# Designing an antibody Fv against UPF0235 protein EDC61_10685

This site on UPF0235 protein EDC61_10685, from Pseudomonadota, mixes lysines and arginines with nonpolar side chains and exposed backbone. An antibody must cover that varied surface while compensating the polar groups it removes from water.

Target sequence: MLIPAWLRPANGGCELALHIQPGASKSGIAGLHGEALKVRIQAPPVEGAANAALLAFIAKALGLAPREVKLLRGEKSRQKTLWVALTPEAVLARLELPPT

Starting Fv: VH: EVQLVESGGGLVQPGGSLRLSCAASGFTFSNGDMNWVRQAPGKGLEWVGEIGDSVNDYTTHYAESVKGRFTISRDDSKNSLYLQMNSLKTEDTAVYYCARLWGHLIKGDGQLINVAPWGQGTTVTVSS VL: DIVMTQTPLSLSVTPGQPASISCKSSQSLDNDGEDAILNWVLQKPGQSPQRLIYEASNRDSGVPDRFSGSGSGTDFTLKISRVEAEDVGVYYCMQDDVPRTFGQGTKLEIK

Residues are numbered sequentially along each chain, not by an antibody convention. Every structure and outcome here is computed, and none is measured.

## 1. Heavy-chain V55Q

V55Q is predicted to be harmless but no help, so valine stays. In CDR-H2, Val55 rests against the target's helical Phe57, Lys60 and Ala61. Glutamine keeps these neighbours and trades a backbone hydrogen bond to Lys60 for a bond to the Phe57 backbone, apparently an even exchange.

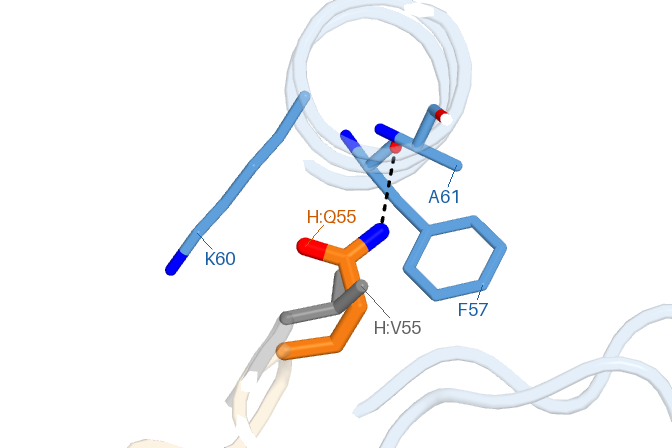
Heavy-chain V55Q, with the old side chain gray, the new one orange, and target Phe57, Lys60 and Ala61 blue. Dashes in these pictures mark polar contacts in a single prediction; some don't hold up in repeat predictions, and the text doesn't count them.

## 2. Heavy-chain H104F

H104F gives a better predicted binder and becomes the running best. The CDR-H3 histidine touches target Ile29 and Leu97, whereas phenylalanine lies over Ala30 and Gly31. Heavy-chain Leu112 also reaches target Leu37. A nonpolar ring may suit this strand, whose small residues allow a close approach.

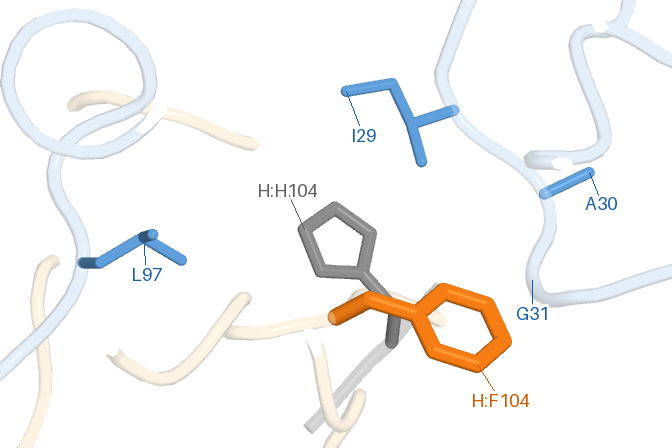
Heavy-chain H104F beside target Ile29, Ala30, Gly31 and Leu97.

## 3. Heavy-chain W102R

With W102R the modelled interaction gets far weaker, and tryptophan is retained. Trp102 in CDR-H3 covers target Gly28, Ile29, Ala30 and Arg40. The arginine candidate cannot be placed reliably, so its contacts are unknown. Losing a broad ring and bringing positive charge near Arg40 are both plausible costs.

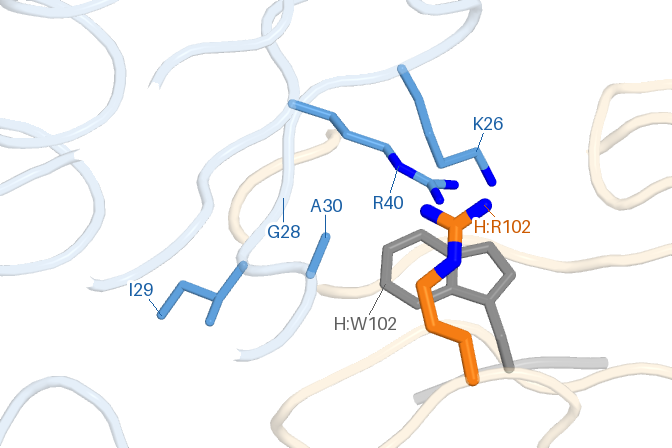
Heavy-chain W102R with target Lys26, Gly28, Ile29, Ala30 and Arg40.

## 4. Heavy-chain D57Q

D57Q is predicted to be harmful and is set aside. Asp57 in CDR-H2 forms a salt bridge with target Lys60. Glutamine still touches and hydrogen-bonds to that lysine, but the charge pairing goes, as does the backbone bond from heavy-chain Val55. A neutral amide seems an inadequate substitute.

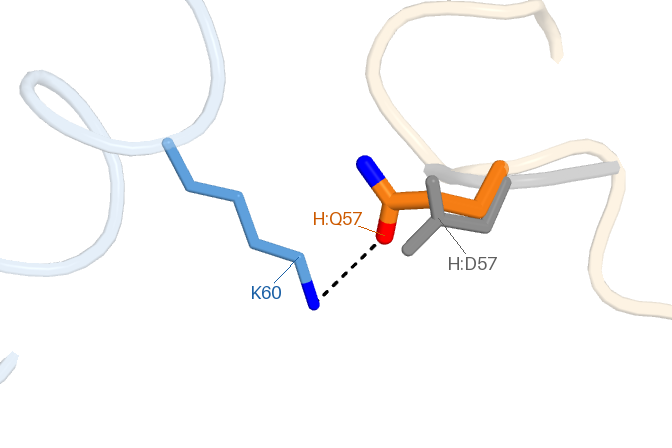
Heavy-chain D57Q near target Lys60, with the old binder overlaid on the new pose.

## 5. Light-chain R100Y

The modelled interaction gets stronger with R100Y, which is carried forward. Arg100 in CDR-L3 sits close to target Lys26 and Arg40, both also positive. Tyrosine makes no consistent contact, so the benefit probably comes from relieving repulsion. Heavy-chain Phe104 also gains contact with target Ile29 and Leu97.

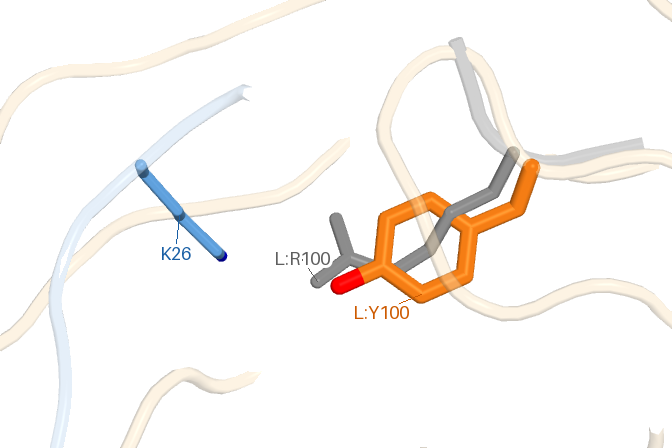
Light-chain R100Y and target Lys26.

## 6. Light-chain D35E

D35E yields a poorer predicted binder, leaving the running best unchanged. Asp35 in CDR-L1 hydrogen-bonds to target His19, touches Gln21 and forms salt bridges with Lys38 and Arg78. Glutamate keeps the His19 bond and Arg78 bridge but loses the Lys38 bridge, while light-chain Asn31 and Glu34 lose their polar links to Arg78. With charge conserved, the extra length likely upsets this network.

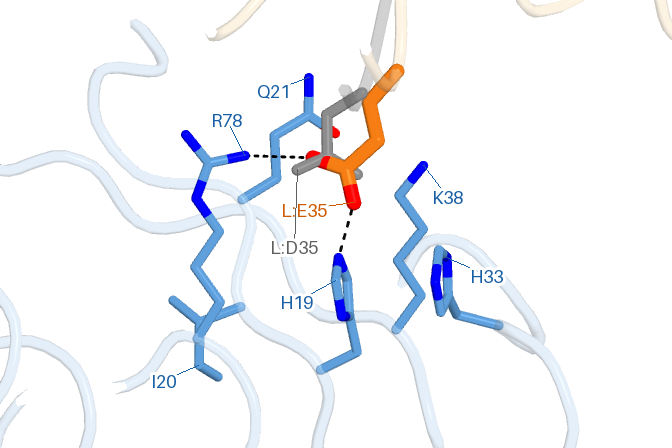
Light-chain D35E among target His19, Gln21, Lys38 and Arg78.

## 7. Light-chain D35T

D35T weakens the modelled interaction, so aspartate stays. Threonine only grazes target Gln21, His33 and Lys38, giving up aspartate's salt bridges and its bond to His19. Together with the glutamate candidate, this suggests that the position needs both negative charge and short reach.

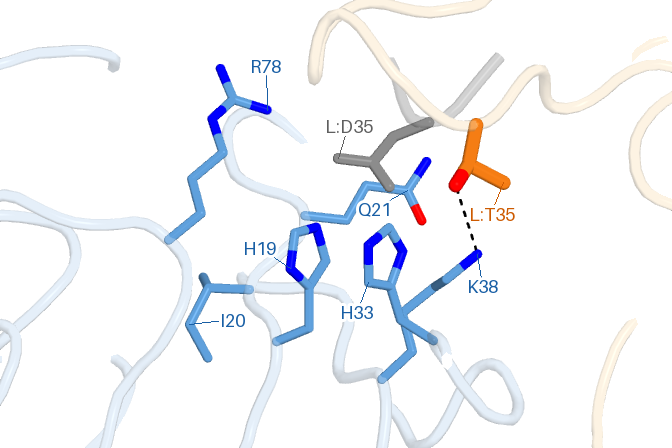
Light-chain D35T with target His19, Gln21, His33, Lys38 and Arg78.

## 8. Light-chain E34D

E34D leaves predicted binding about the same and is not adopted. The shorter CDR-L1 acid no longer lies against target Arg78 but keeps the salt bridge to it. Length appears less critical here than at neighbouring Asp35.

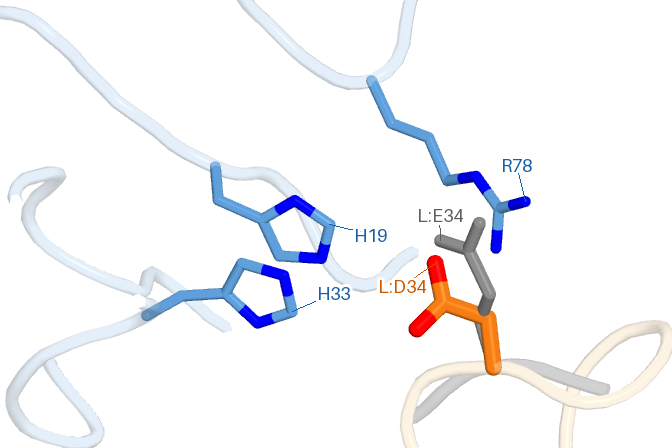
Light-chain E34D near target His19, His33 and Arg78.

## 9. Light-chain V98A

V98A is predicted to be helpful and joins the running best. Both residues hydrogen-bond to target Ser25 through the CDR-L3 backbone, so the local contacts do not explain the gain. Farther away, heavy-chain Thr28 gains a bond to the target's Glu96 backbone and heavy-chain Phe104 leaves target Ala30 and Gly31, suggesting that the interface resettles.

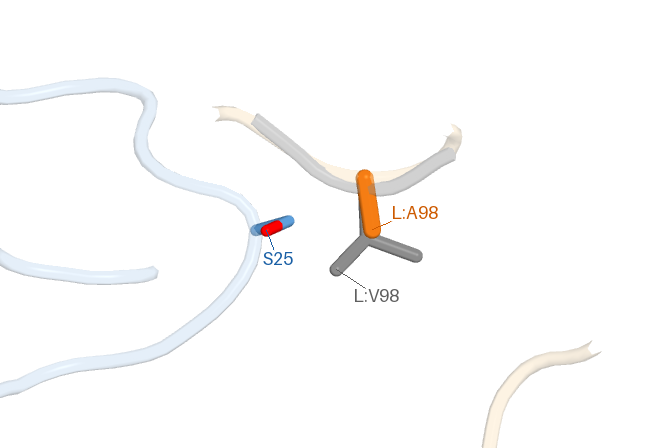
Light-chain V98A beside target Ser25.

## 10. Heavy-chain N31R

N31R strengthens the modelled interaction and is kept. Asn31 in CDR-H1 bonds to the backbone of target Leu95 and touches Pro98. Arginine bonds to the backbones of Ala61, Arg94, Leu95 and Leu97 while lying against Leu95 and Pro99. Its long side chain and guanidinium group plausibly suit the carbonyl oxygens exposed where helices end.

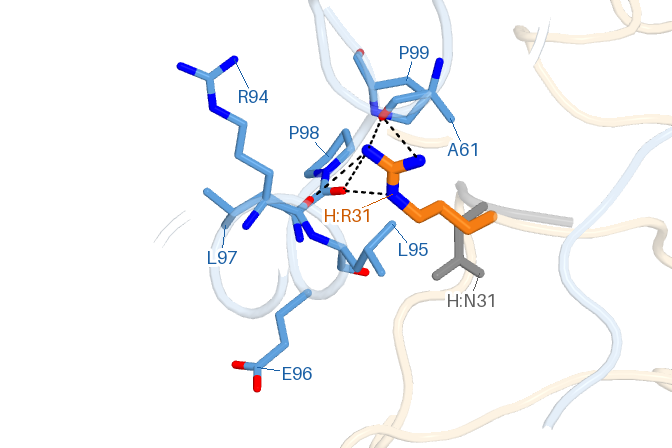
Heavy-chain N31R with target Ala61 and Arg94 through Pro99.

## 11. Heavy-chain R31V

The R31V candidate is a poorer predicted binder, and arginine remains. Valine touches only target Glu96. Its short hydrocarbon side chain cannot reproduce arginine's hydrogen bonds to the target backbone, which probably accounts for the decline.

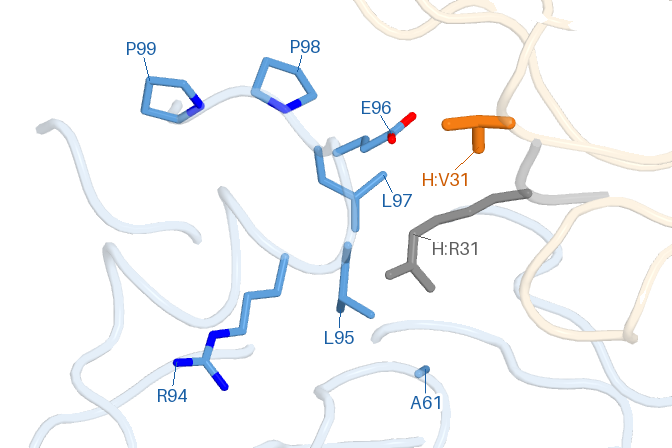
Heavy-chain R31V beside target Ala61 and Arg94 through Pro99.

## 12. Light-chain D32N

D32N makes little predicted difference, so the running best stands. Asp32 in CDR-L1 only brushes target Arg78, and asparagine finds no lasting partner. This peripheral charge seems to contribute little.

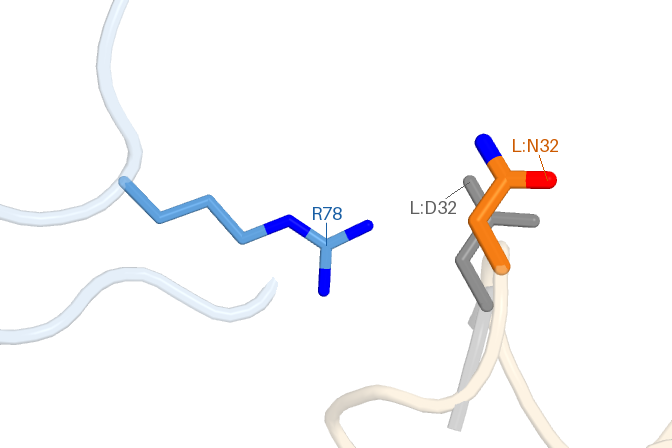
Light-chain D32N and target Arg78.

## 13. Heavy-chain I106R

I106R is predicted to be harmless, with no gain, and isoleucine stays. Ile106 in CDR-H3 contacts target Leu95 and Glu96. Arginine forms a salt bridge with Glu96 and bonds to the Leu92 backbone, but heavy-chain Thr28 loses its bond to target Glu96 and heavy-chain Leu112 leaves target Leu32. The gains and losses may cancel.

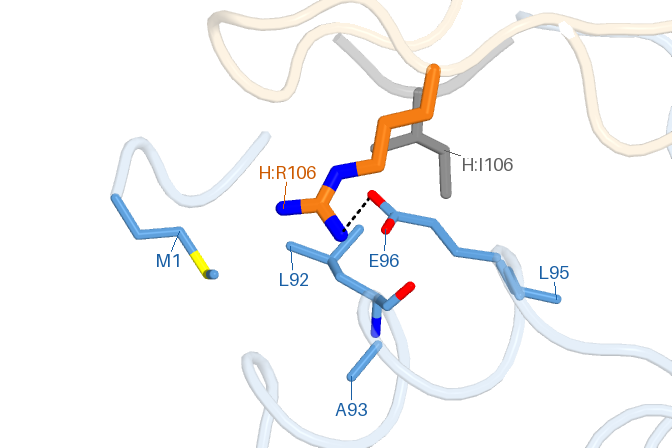
Heavy-chain I106R near target Leu92, Leu95 and Glu96.

## 14. Heavy-chain D33G

D33G produces a better predicted binder and is carried forward. Asp33 in CDR-H1 lies against target Lys26 without forming a salt bridge, and glycine hardly reaches it. Meanwhile, heavy-chain Leu112 meets target Ile29, and heavy-chain Asn114 bonds to the target's Ala30 backbone. Removing the side chain may let CDR-H3 settle against that strand.

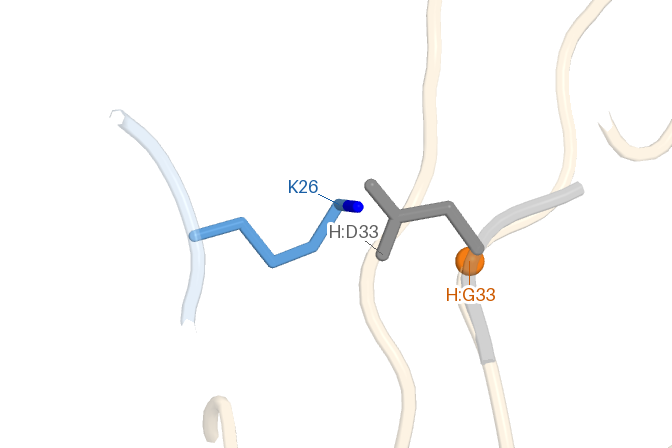
Heavy-chain D33G beside target Lys26.

## 15. Heavy-chain R31K

R31K is predicted to be very harmful, so arginine is retained. Lysine makes only glancing contact with target Arg94, losing arginine's bonds to the target backbone and its contacts with Leu95 and Pro99. Positive charge alone appears insufficient, probably because an amine cannot span the same acceptors as guanidinium. The contacts do not explain why lysine fares worse than valine.

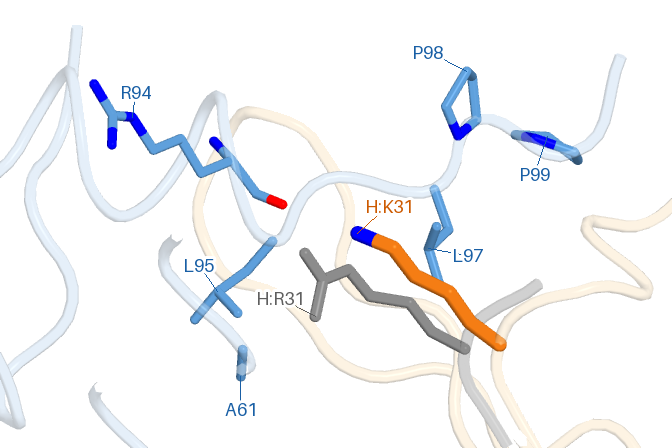
Heavy-chain R31K with target Ala61, Arg94, Leu95, Leu97, Pro98 and Pro99.

## The resulting design

The best design overall is candidate 14, a far better predicted binder than the start, with a confidently modelled interface. It combines heavy-chain N31R, D33G and H104F with light-chain V98A and R100Y.

Final Fv: VH: EVQLVESGGGLVQPGGSLRLSCAASGFTFSRGGMNWVRQAPGKGLEWVGEIGDSVNDYTTHYAESVKGRFTISRDDSKNSLYLQMNSLKTEDTAVYYCARLWGFLIKGDGQLINVAPWGQGTTVTVSS VL: DIVMTQTPLSLSVTPGQPASISCKSSQSLDNDGEDAILNWVLQKPGQSPQRLIYEASNRDSGVPDRFSGSGSGTDFTLKISRVEAEDVGVYYCMQDDAPYTFGQGTKLEIK

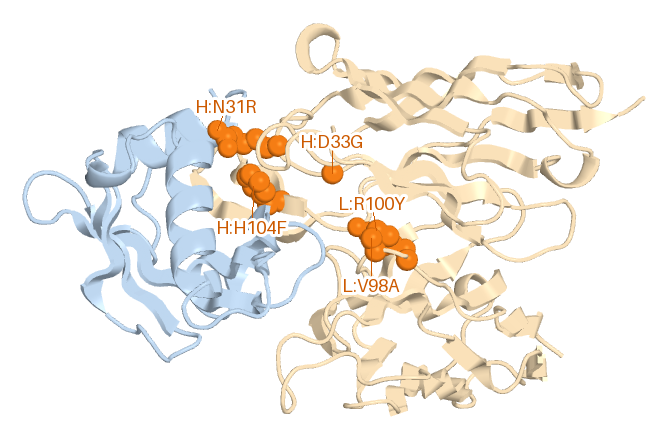
The whole final complex, with the target pale blue, the binder pale orange and side chains that differ from the start as orange spheres.

## What this target wants

The predictions favor well-placed acids facing the target's basic residues. Light-chain Asp35 pairs with target Lys38 and Arg78, and heavy-chain Asp57 with target Lys60, while light-chain position 34 accepts either acid. Heavy-chain Glu50 and light-chain Glu55 and Asp96 also form salt bridges, though no candidate tests them.

Along the target's Gly28 to Gly31 strand, the models favor aromatic rings at heavy-chain Trp102 and Phe104, although the phenylalanine's partners shift between candidates. The target backbone around Ala61 and Arg94 to Leu97 is best served by arginine at heavy-chain position 31. Small residues are preferred at heavy-chain 33 and light-chain 98.

The predictions argue against arginine near target Lys26 and Arg40, against neutralizing heavy-chain Asp57 or light-chain Asp35, and against assuming that equal charge means equal fit. Both glutamate at light-chain 35 and lysine at heavy-chain 31 preserve charge yet weaken the modelled interaction.